The target, a bacterial transcriptional regulator of the TetR family, has the sequence: MSTIDSSSSMAGQRGPTEHGVRDQIVDAAREHFSRFGYGKTTVADLAKAIGFSKAYIYKFFDSKQAIGQAICTQTLEQVFAGGTAGLVEGKSASDKLRRFFNGIVTASAELFFEDKMLYDIAAHAAEERWPSVIAYMERAEETLKAIILAGREAGEFERKTPIDETCEAILLAMQSFMNPLMLKHNLEGLPEDPAKVINLVLRSLAP

The starting binder, a nanobody, has the sequence: EVQLVESGGGLVQAGGSLRLSCVASGITFKGGWLAWYRQPPGNERDWVATILNDHTRYADSVKGRFTVSRDNAKNTLYLQMNSLEPEDTATYYCWDMTDDIWGQGTLVTVSS

The predicted pose of the binder on its target:
């Protein structure tokens, strides 16, 4: 059995692995969607771009949406990483909460200005409630919950409101800025409007 | 320990120019939002300009006259102010959204 070295793997093996081919398809699709748009691209277009048959692409992905889903997952992972990058520098739970949401907003705005077509995939995914968007929001909720619980333990935040209700309310308050479908309609208020909402949230958390 | 320090303010004649600087110490300016605000004497603080990477936005009152820029190697935010008017008289502040830090301000006075 031989594999093709499709990247930096130097084990002396030749030939692609299934992960290597799948990644190759996703990378080509990401590039193509960036240039031409998700809605205008077919699986046939992707097959031509990378030199595969449609049948071979369908071996790895059930649909165009499955490919879009993989790209959207990667894109939202980068946005989420923007939210978590500054957490270690947070001096308090309040500071961590501010840094988390500011990081998400910043990474999302950067995506909009630098790669509008990828931003549009994320917005489409949000409108259609794709699993990648659901997972992104779930990770955001878990991160927020950890911050709130730490703040409650430190005596920094109130403990009267049930934790799940608190986190759900905060995420609802931030929807205009965290949800790719909504952020594009709020760009003129950046960065001030998220800061206003974050400040209101922090006041509501006071013990 | 962490602070933003504005400089470059002073007295200038109407029609003149000034360049403001905001230098960060104790932090490195990150890839986040940076902004200039101003507070005219006896008034509230007003937004002037914002920069995120290469994307800039300006208040209508300064559009075409002011230019915001950043130099990451010098850890510095700039505001180039041209065609100054008496209405531009204010204390100018820089803001770093990532760390939510304000500078102490630099006074600009534009005389007719």
């Amino acid at each position: 059995m031989s594999t093709i070295d499709s990247s930096s793997s130097m084990a002396g093996q030749r030939g692609p692995t299934e992960h290597g081919v799948r990644d190759q398809i996703v990378d080509a699709a990401r590039e193509h969607f960036s240039r031409f748009g998700y809605g205008k691209t077919t699986v046939a277009d992707l097959a031509k771009a990378i030199g595969f048959s449609k049948a071979y692409i369908y071996k790895f992905f059930d649909s165009k949406q499955a490919i879009g889903q993989a790209i959207c997952t990667q894109t939202l992972e980068q946005v989420f990483a923007g939210g978590t990058a500054g957490l270690v520098e947070g001096k308090s739970a309040s500071d961590k909460l501010r840094r988390f949401f500011n990081g998400i907003v910043t990474a999302s705005a950067e995506l909009f200005f630098e790669d509008k077509m990828l931003y549009d995939i994320a917005a489409h995914a949000a409108e259609e409630r794709w699993p990648s968007v659901i997972a992104y929001m779930e990770r955001a909720e878990e991160t927020l919950k950890a911050i709130i619980l730490a703040g409650r333990e430190a005596g920094e935040f109130e403990r009267k409101t049930p934790i799940d209700e608190t986190c759900e309310a905060i995420l609802l308050a931030m929807q205009s800025f965290m949800n790719p479908l909504m952020l594009k309609h709020n760009l003129e208020g950046l960065p001030e409007d998220p800061a206003k909402v974050i400040n209101l949230v922090l006041r509501s958390l006071a013990p | 320990e962490v602070q933003l320090v504005e400089s470059g303010g002073g007295l200038v004649q109407a029609g003149g120019s000034l360049r403001l600087s905001c230098v960060a110490s104790g932090i490195t300016f990150k890839g986040g939002w940076l902004a200039w605000y101003r507070q005219p004497p006896g008034n509230e603080r007003d937004w002037v300009a914002t920069i995120l990477n290469d994307h800039t936005r300006y208040a209508d009152s300064v559009k075409g006259r002011f230019t915001v820029s950043r130099d990451n190697a010098k850890n510095t935010l700039y505001l180039q102010m041209n065609s100054l008017e008496p209405e531009d008289t204010a204390t100018y502040y820089c803001w770093d959204m990532t760390d939510d830090i304000w500078g102490q301000g630099t006074l600009v006075t534009v005389s007719s």

The site is largely helical. One stretch of the target runs from the basic Arg98 and Arg99, past Asn102, Val105, Thr106 and Ala109, to Phe113 and the acidic Glu110 and Glu114. Another, from Leu187 to Asn199, presents the nonpolar Leu190, Pro191, Pro194 and Ala195. All three CDR loops of the nanobody meet this surface. Residues are numbered sequentially along each chain, not by an antibody scheme, and every mutation is in the binder. All structures and outcomes come from calculation rather than experiment.

The first step changes Asp54 to Ser in CDR2, and predicted affinity is essentially unchanged. Neither side chain keeps a lasting contact with the target, so the charge seems to matter little here. The binder's Thr50 loses touch with target Pro191 at no evident cost. The starting design remains the running best.

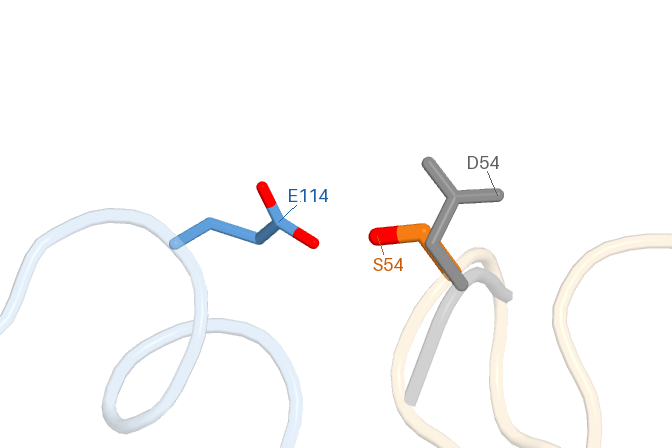
Asp54 to Ser near target Glu114, with the old side chain in gray, the new one in orange and the target in blue. Throughout, dashed lines are the polar contacts of just the one model drawn; some don't hold up in repeat predictions, and the text doesn't count them.

The next step combines Leu52 to Phe and Asn53 to Leu in CDR2 with Asp99 to Glu in CDR3. Predicted affinity is lower. Phe52 keeps the leucine's contacts and adds target Thr106, while Glu99 preserves the salt bridge to target Arg99. Leu53, however, lays a hydrocarbon against target Glu110 and Glu114, where asparagine made hydrogen bonds. Covering carboxylates without a polar partner may be costly, though no single mutation can be blamed.

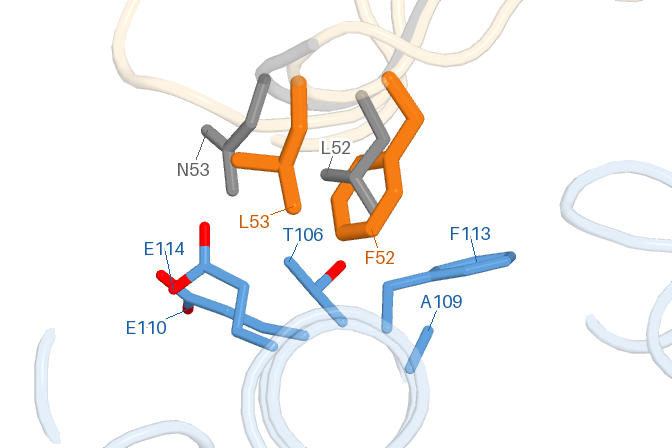
Leu52 to Phe and Asn53 to Leu, with target Thr106, Ala109, Glu110, Phe113 and Glu114.

Arg57 to Glu, in CDR2, is strongly disfavored by the calculation. The arginine donates hydrogen bonds to the target backbone at Glu188 and Leu190, which a carboxylate cannot do. The variant has no reliably predicted binding geometry, so loss of these bonds, perhaps with repulsion from nearby target glutamates, is an inferred cause.

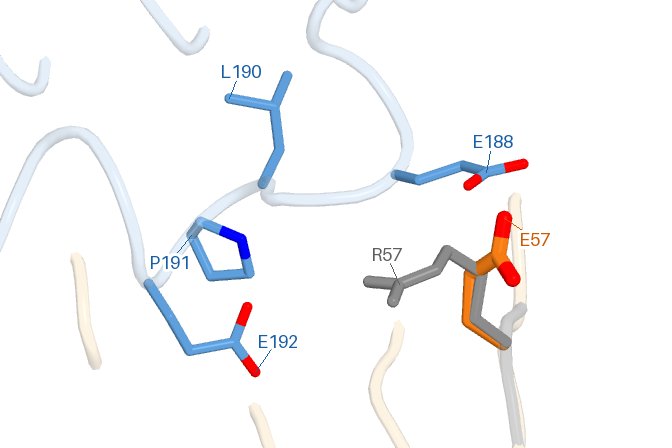
Arg57 to Glu, superimposed on the earlier design's pose, with target Glu188, Leu190, Pro191 and Glu192.

Asp54 to Ser is now joined by Met97 to Phe and Asp99 to Thr in CDR3, and predicted affinity is higher. Phe97 retains the methionine's backbone hydrogen bond to target Asn102 and its packing against Asn102 and Pro191, and also reaches Val105, Pro194 and Ala195. Thr99 gives up the salt bridge to target Arg99 but removes a negative charge near target Glu89. Elsewhere in the binder, Trp33 and Trp95 pack more widely and Lys30 loses its salt bridge to that glutamate. Better coverage of the nonpolar patch plausibly contributes, and all three mutations enter the running best.

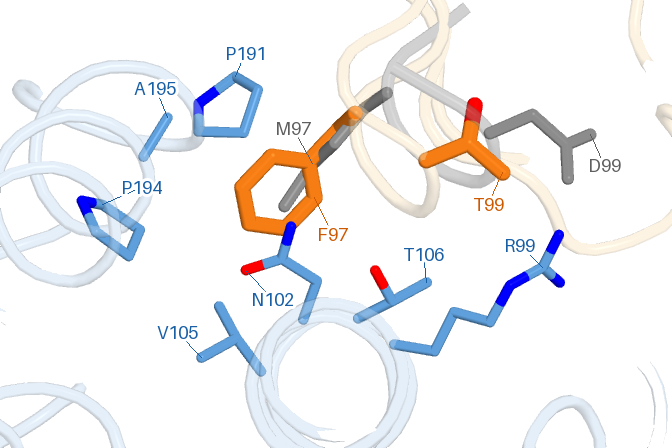
Met97 to Phe and Asp99 to Thr, with target Arg99, Asn102, Val105, Pro191, Pro194 and Ala195.

Thr98 to Leu, in CDR3, is favored by the calculation and carried forward. The backbone hydrogen bond to target Asn102 persists, and the larger side chain now rests against target Arg99 and Asn102. Even polar residues offer methylene groups for packing, which may explain the gain. The binder's framework Tyr37 also acquires a hydrogen bond to target Glu192.

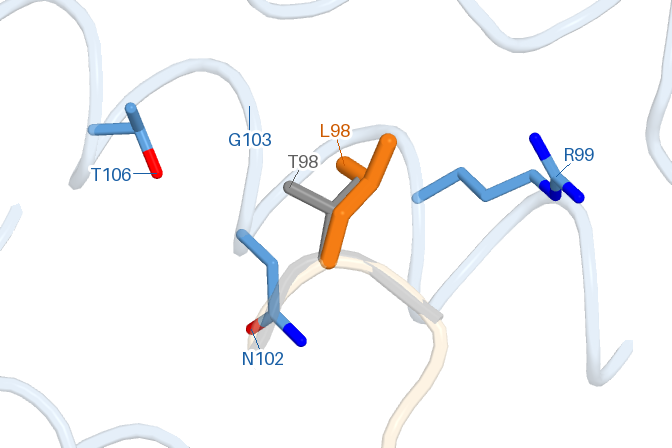
Thr98 to Leu, with target Arg99, Asn102, Gly103 and Thr106.

With Trp33 to Ile in CDR1, Thr50 to Asn in CDR2 and Asp100 to Ser in CDR3, predicted affinity is lower. Ile33 still meets target Thr106 and Pro191 but no longer Val105, Ala109 or Leu190. Ser100 replaces the salt bridge to target Arg98 with a hydrogen bond and loses the link to Asn199. A new bond from Asn50 to the backbone of target Leu190 apparently does not compensate.

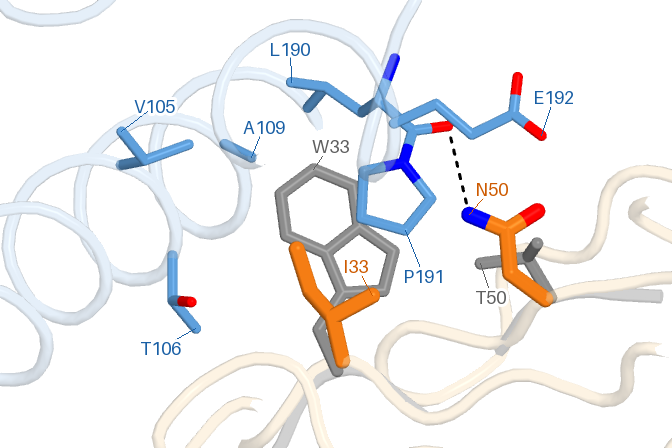
Trp33 to Ile and Thr50 to Asn, with target Val105, Thr106, Ala109, Leu190 and Pro191.

Another step across the three loops makes Trp33 to Met, Asn53 to Gly and Asp100 to Glu. The calculation favors the set, which becomes the running best. Met33 covers less of the target than tryptophan did, Gly53 gives up the hydrogen bonds to target Glu110 and Glu114, and the binder's Leu98 loses its backbone bond. The longer Glu100, however, keeps the links to target Arg98 and Asn199 while adding a hydrogen bond to Asn102 and packing against Ala195, which may outweigh those losses. In this design the binder's Ser54 also hydrogen bonds to target Glu114.

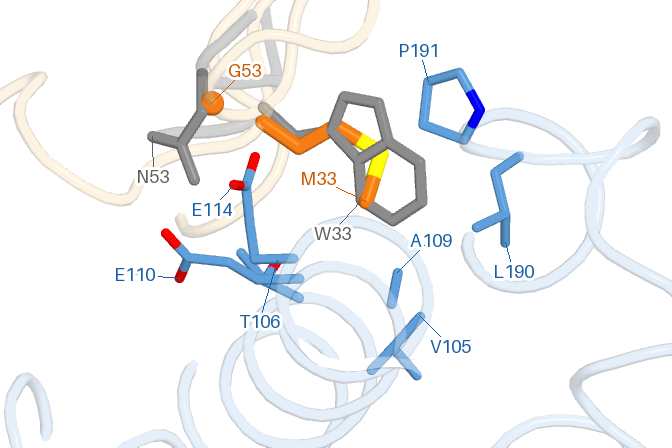
Trp33 to Met and Asn53 to Gly, with target Thr106, Glu110, Glu114, Leu190 and Pro191.

Gly31 to Ala in CDR1, with Leu52 to Met and Ser54 to Ala in CDR2, gives much lower predicted affinity. Ala31, like glycine, only grazes the target. Met52 loses contact with target Glu110, and Ala54, lacking a hydroxyl, no longer holds Glu114. The binder's Met33 and Tyr37 lose contacts too, suggesting a disturbance that spreads beyond the mutated positions.

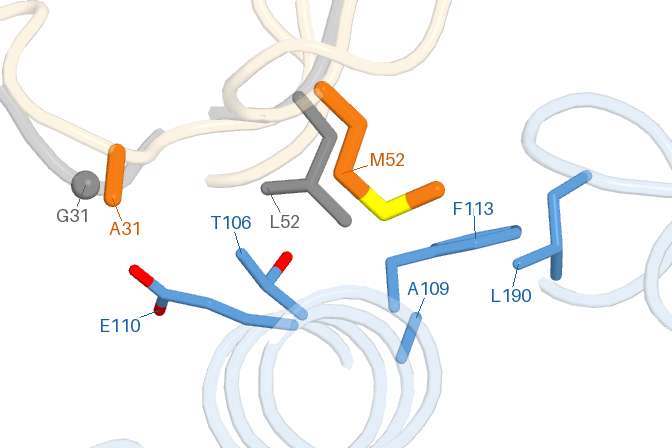
Leu52 to Met and Gly31 to Ala, with target Thr106, Ala109, Glu110 and Phe113.

Within CDR2, Thr50 to His, Leu52 to Ile and Arg57 to Ser together are strongly disfavored by the calculation. His50 lies against target Leu190 instead of Pro191, Ile52 misses target Phe113, and Ser57 seems too short to reach the target backbone. The binder's Trp95 and Glu100 also shed contacts. The result fits a need for a long hydrogen bond donor at position 57, without isolating it.

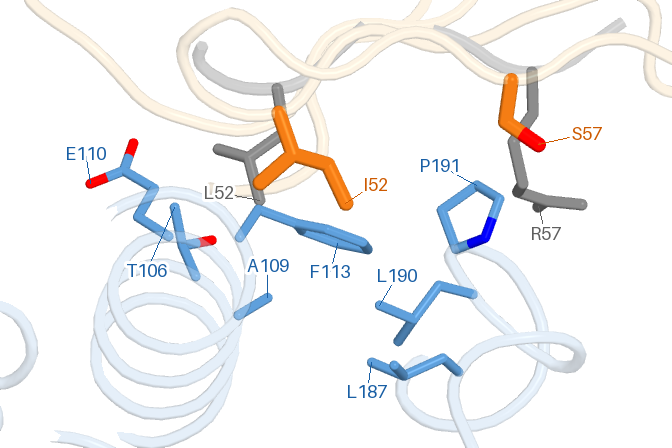
Leu52 to Ile and Arg57 to Ser, with target Ala109, Glu110, Phe113, Leu190 and Pro191.

When the only mutation is Phe97 to Ile in CDR3, predicted affinity is much lower. Isoleucine keeps the contacts with target Asn102 and Pro191 but loses Val105, Pro194 and Ala195. Hydrophobicity alone appears insufficient, since a short, branched side chain cannot span the surface that the ring covers.

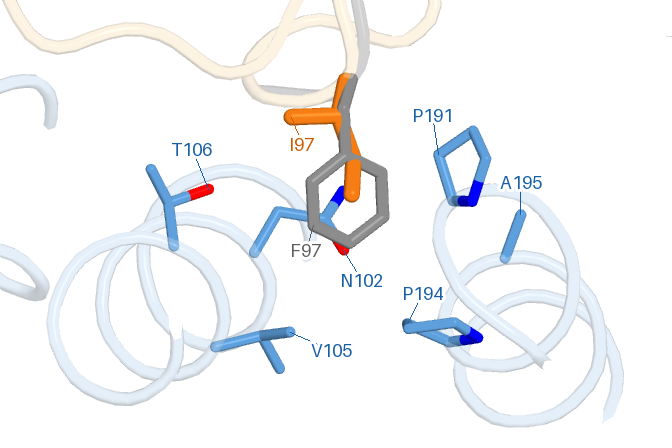
Phe97 to Ile, with target Asn102, Val105, Pro191, Pro194 and Ala195.

Phe97 to Trp, at the same position, is heavily disfavored by the calculation. The variant cannot be placed on the target with confidence, so its contacts are unknown. The indole may be too bulky for the space that phenylalanine fills, which would put an upper as well as a lower limit on size.

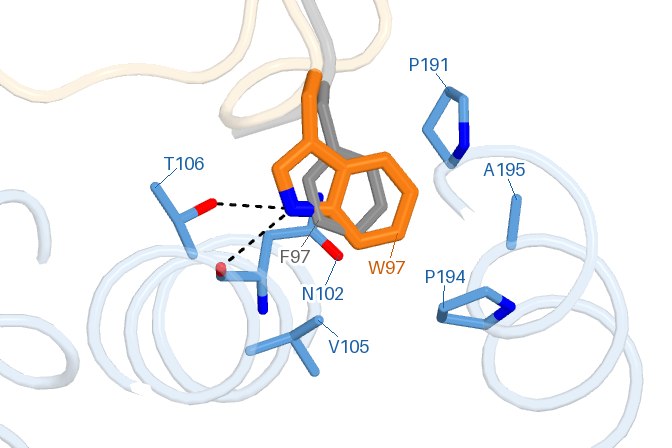
Phe97 to Trp, with target Asn102, Val105, Pro191, Pro194 and Ala195.

The following step makes Gly32 to Arg in CDR1, Ser54 to Asp in CDR2 and Glu100 to Thr in CDR3, and predicted affinity is lower. Arg32 finds no stable partner. Asp54 loses the serine's hydrogen bonds to target Glu114, as expected of one carboxylate near another. Thr100 still touches target Arg98, but without the glutamate's salt bridge or hydrogen bonds. Any of these changes could contribute.

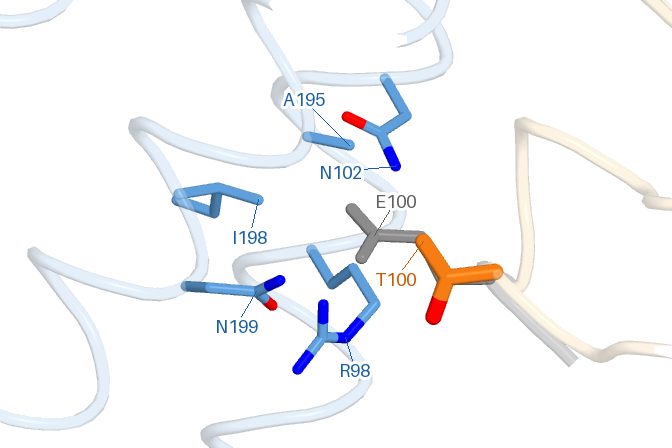
Glu100 to Thr, with target Arg98, Asn102, Ala195, Ile198 and Asn199.

Arg57 to Lys in CDR2, with Leu98 to Val and Glu100 to Asp in CDR3, is disfavored by the calculation. Each mutation preserves chemical class but shortens the side chain. Lys57 maintains the bonds to the target backbone, whereas Val98 trades target Arg99 for Gly103 and Asp100 holds only target Arg98. The contacts thus point toward CDR3, although they do not show that lysine is harmless.

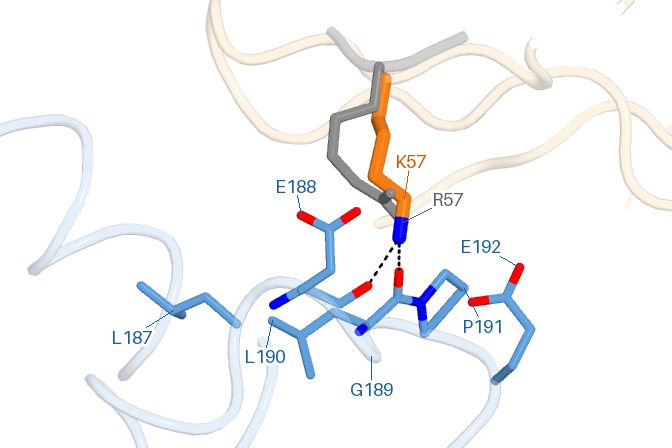
Arg57 to Lys, with the target segment from Leu187 to Glu192.

Glu100 to Asp is then made alone, and predicted affinity is again lower. The salt bridge to target Arg98 survives, but the hydrogen bonds to Asn102 and Asn199 and the packing against Ala195 do not. With charge unchanged, the likely difference is reach: the extra methylene lets glutamate engage both stretches of the site.

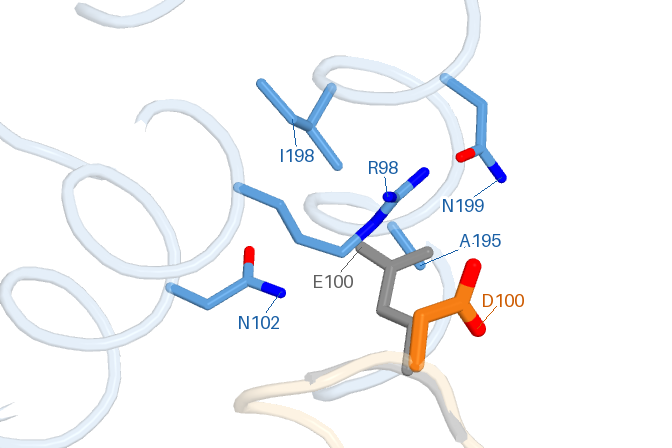
Glu100 to Asp, with target Arg98, Asn102, Ala195, Ile198 and Asn199.

Gly32 to Phe, in CDR1, sharply lowers predicted affinity. Both residues merely brush target Thr106, so local contacts do not explain the result. Farther off, the binder's Tyr37, Leu98 and Glu100 lose contact with target Glu192, Arg99 and Ala195, respectively. Glycine may permit a loop shape or close approach that large side chains disturb.

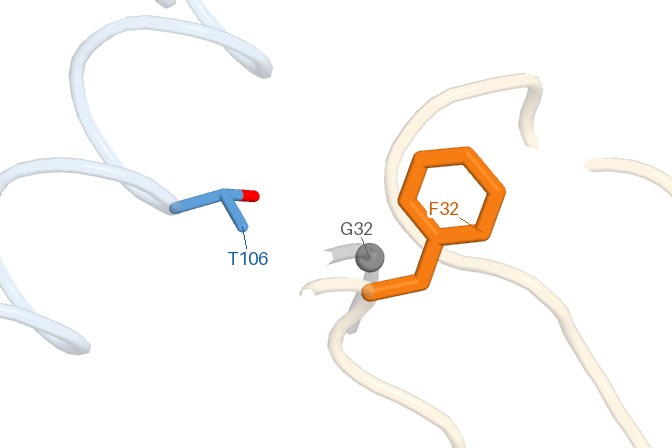
Gly32 to Phe, with target Thr106.

Lys30 to Glu in CDR1 is combined with Leu98 to Thr and Glu100 to Asp in CDR3. The calculation disfavors this set. Position 30 has no persistent contact with either charge. Thr98 regains the backbone hydrogen bond to target Asn102 but forfeits the leucine's packing, and Asp100 again holds only target Arg98. Since the aspartate is unfavorable by itself, the roles of the other mutations are uncertain.

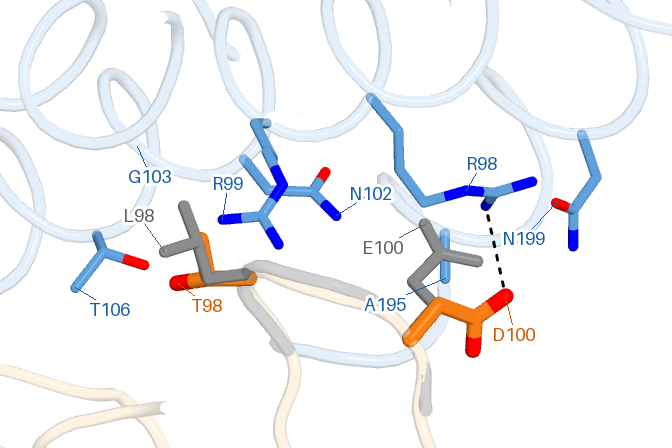
Glu100 to Asp and Leu98 to Thr, with target Arg98, Arg99, Asn102, Ala195 and Asn199.

Gly31 to His, in CDR1, leaves predicted affinity about level. Histidine forms a hydrogen bond to target Glu110, which glycine only skimmed. Such a bond may do little more than replace those made with water, and the mutation is not carried forward.

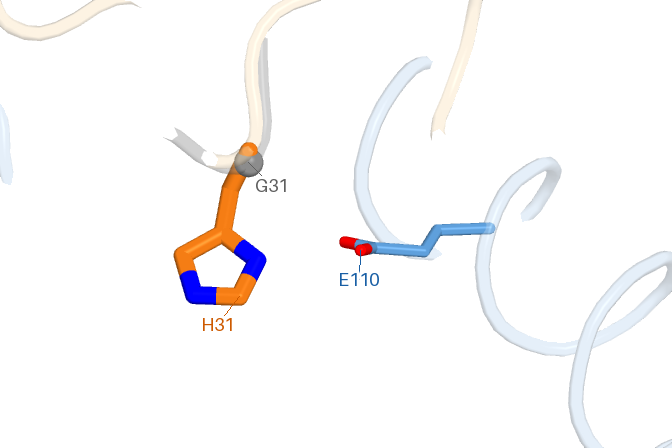
Gly31 to His, with target Glu110.

The best design overall carries Trp33 to Met, Asn53 to Gly, Asp54 to Ser, Met97 to Phe, Thr98 to Leu, Asp99 to Thr and Asp100 to Glu. Its predicted affinity is much higher than that of the starting design, and its interface is modelled with confidence.

Its sequence is: EVQLVESGGGLVQAGGSLRLSCVASGITFKGGMLAWYRQPPGNERDWVATILGSHTRYADSVKGRFTVSRDNAKNTLYLQMNSLEPEDTATYYCWDFLTEIWGQGTLVTVSS

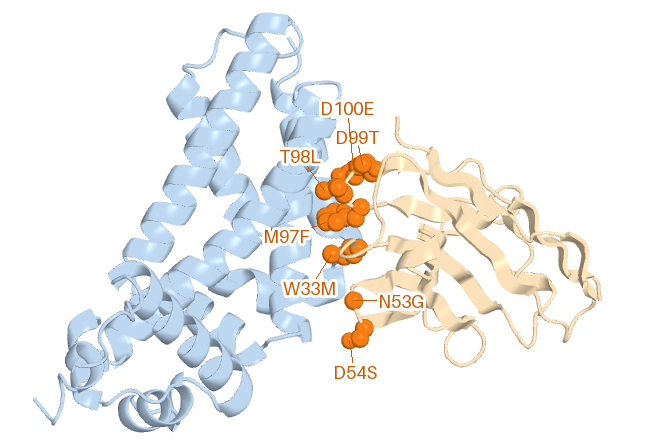
The whole final complex, with the target in pale blue, the binder in pale orange and the side chains that differ from the start as orange spheres.

Against this target, the predictions favor a CDR3 whose side chains match the site in size as well as chemistry. Binder position 97 is best served by phenylalanine, spread over target Val105, Pro191, Pro194 and Ala195. Position 98 prefers leucine against target Arg99 and Asn102, and position 100 a glutamate long enough to pair with target Arg98 while bonding to Asn102 and Asn199. The binder's Met33, Thr50 and Trp95 complete the packing around target Pro191, and its Tyr37 bonds to target Glu192.

In CDR2, the predictions favor a long, positively charged donor at position 57, with arginine addressing the target backbone at Glu188 and Leu190. They also support Leu52 against target Ala109, Glu110 and Phe113, and Ser54 beside target Glu114, although that support comes from combined mutations. They argue against an acid at 57, isoleucine or tryptophan at 97, a shorter side chain at 100 and bulk in place of Gly32.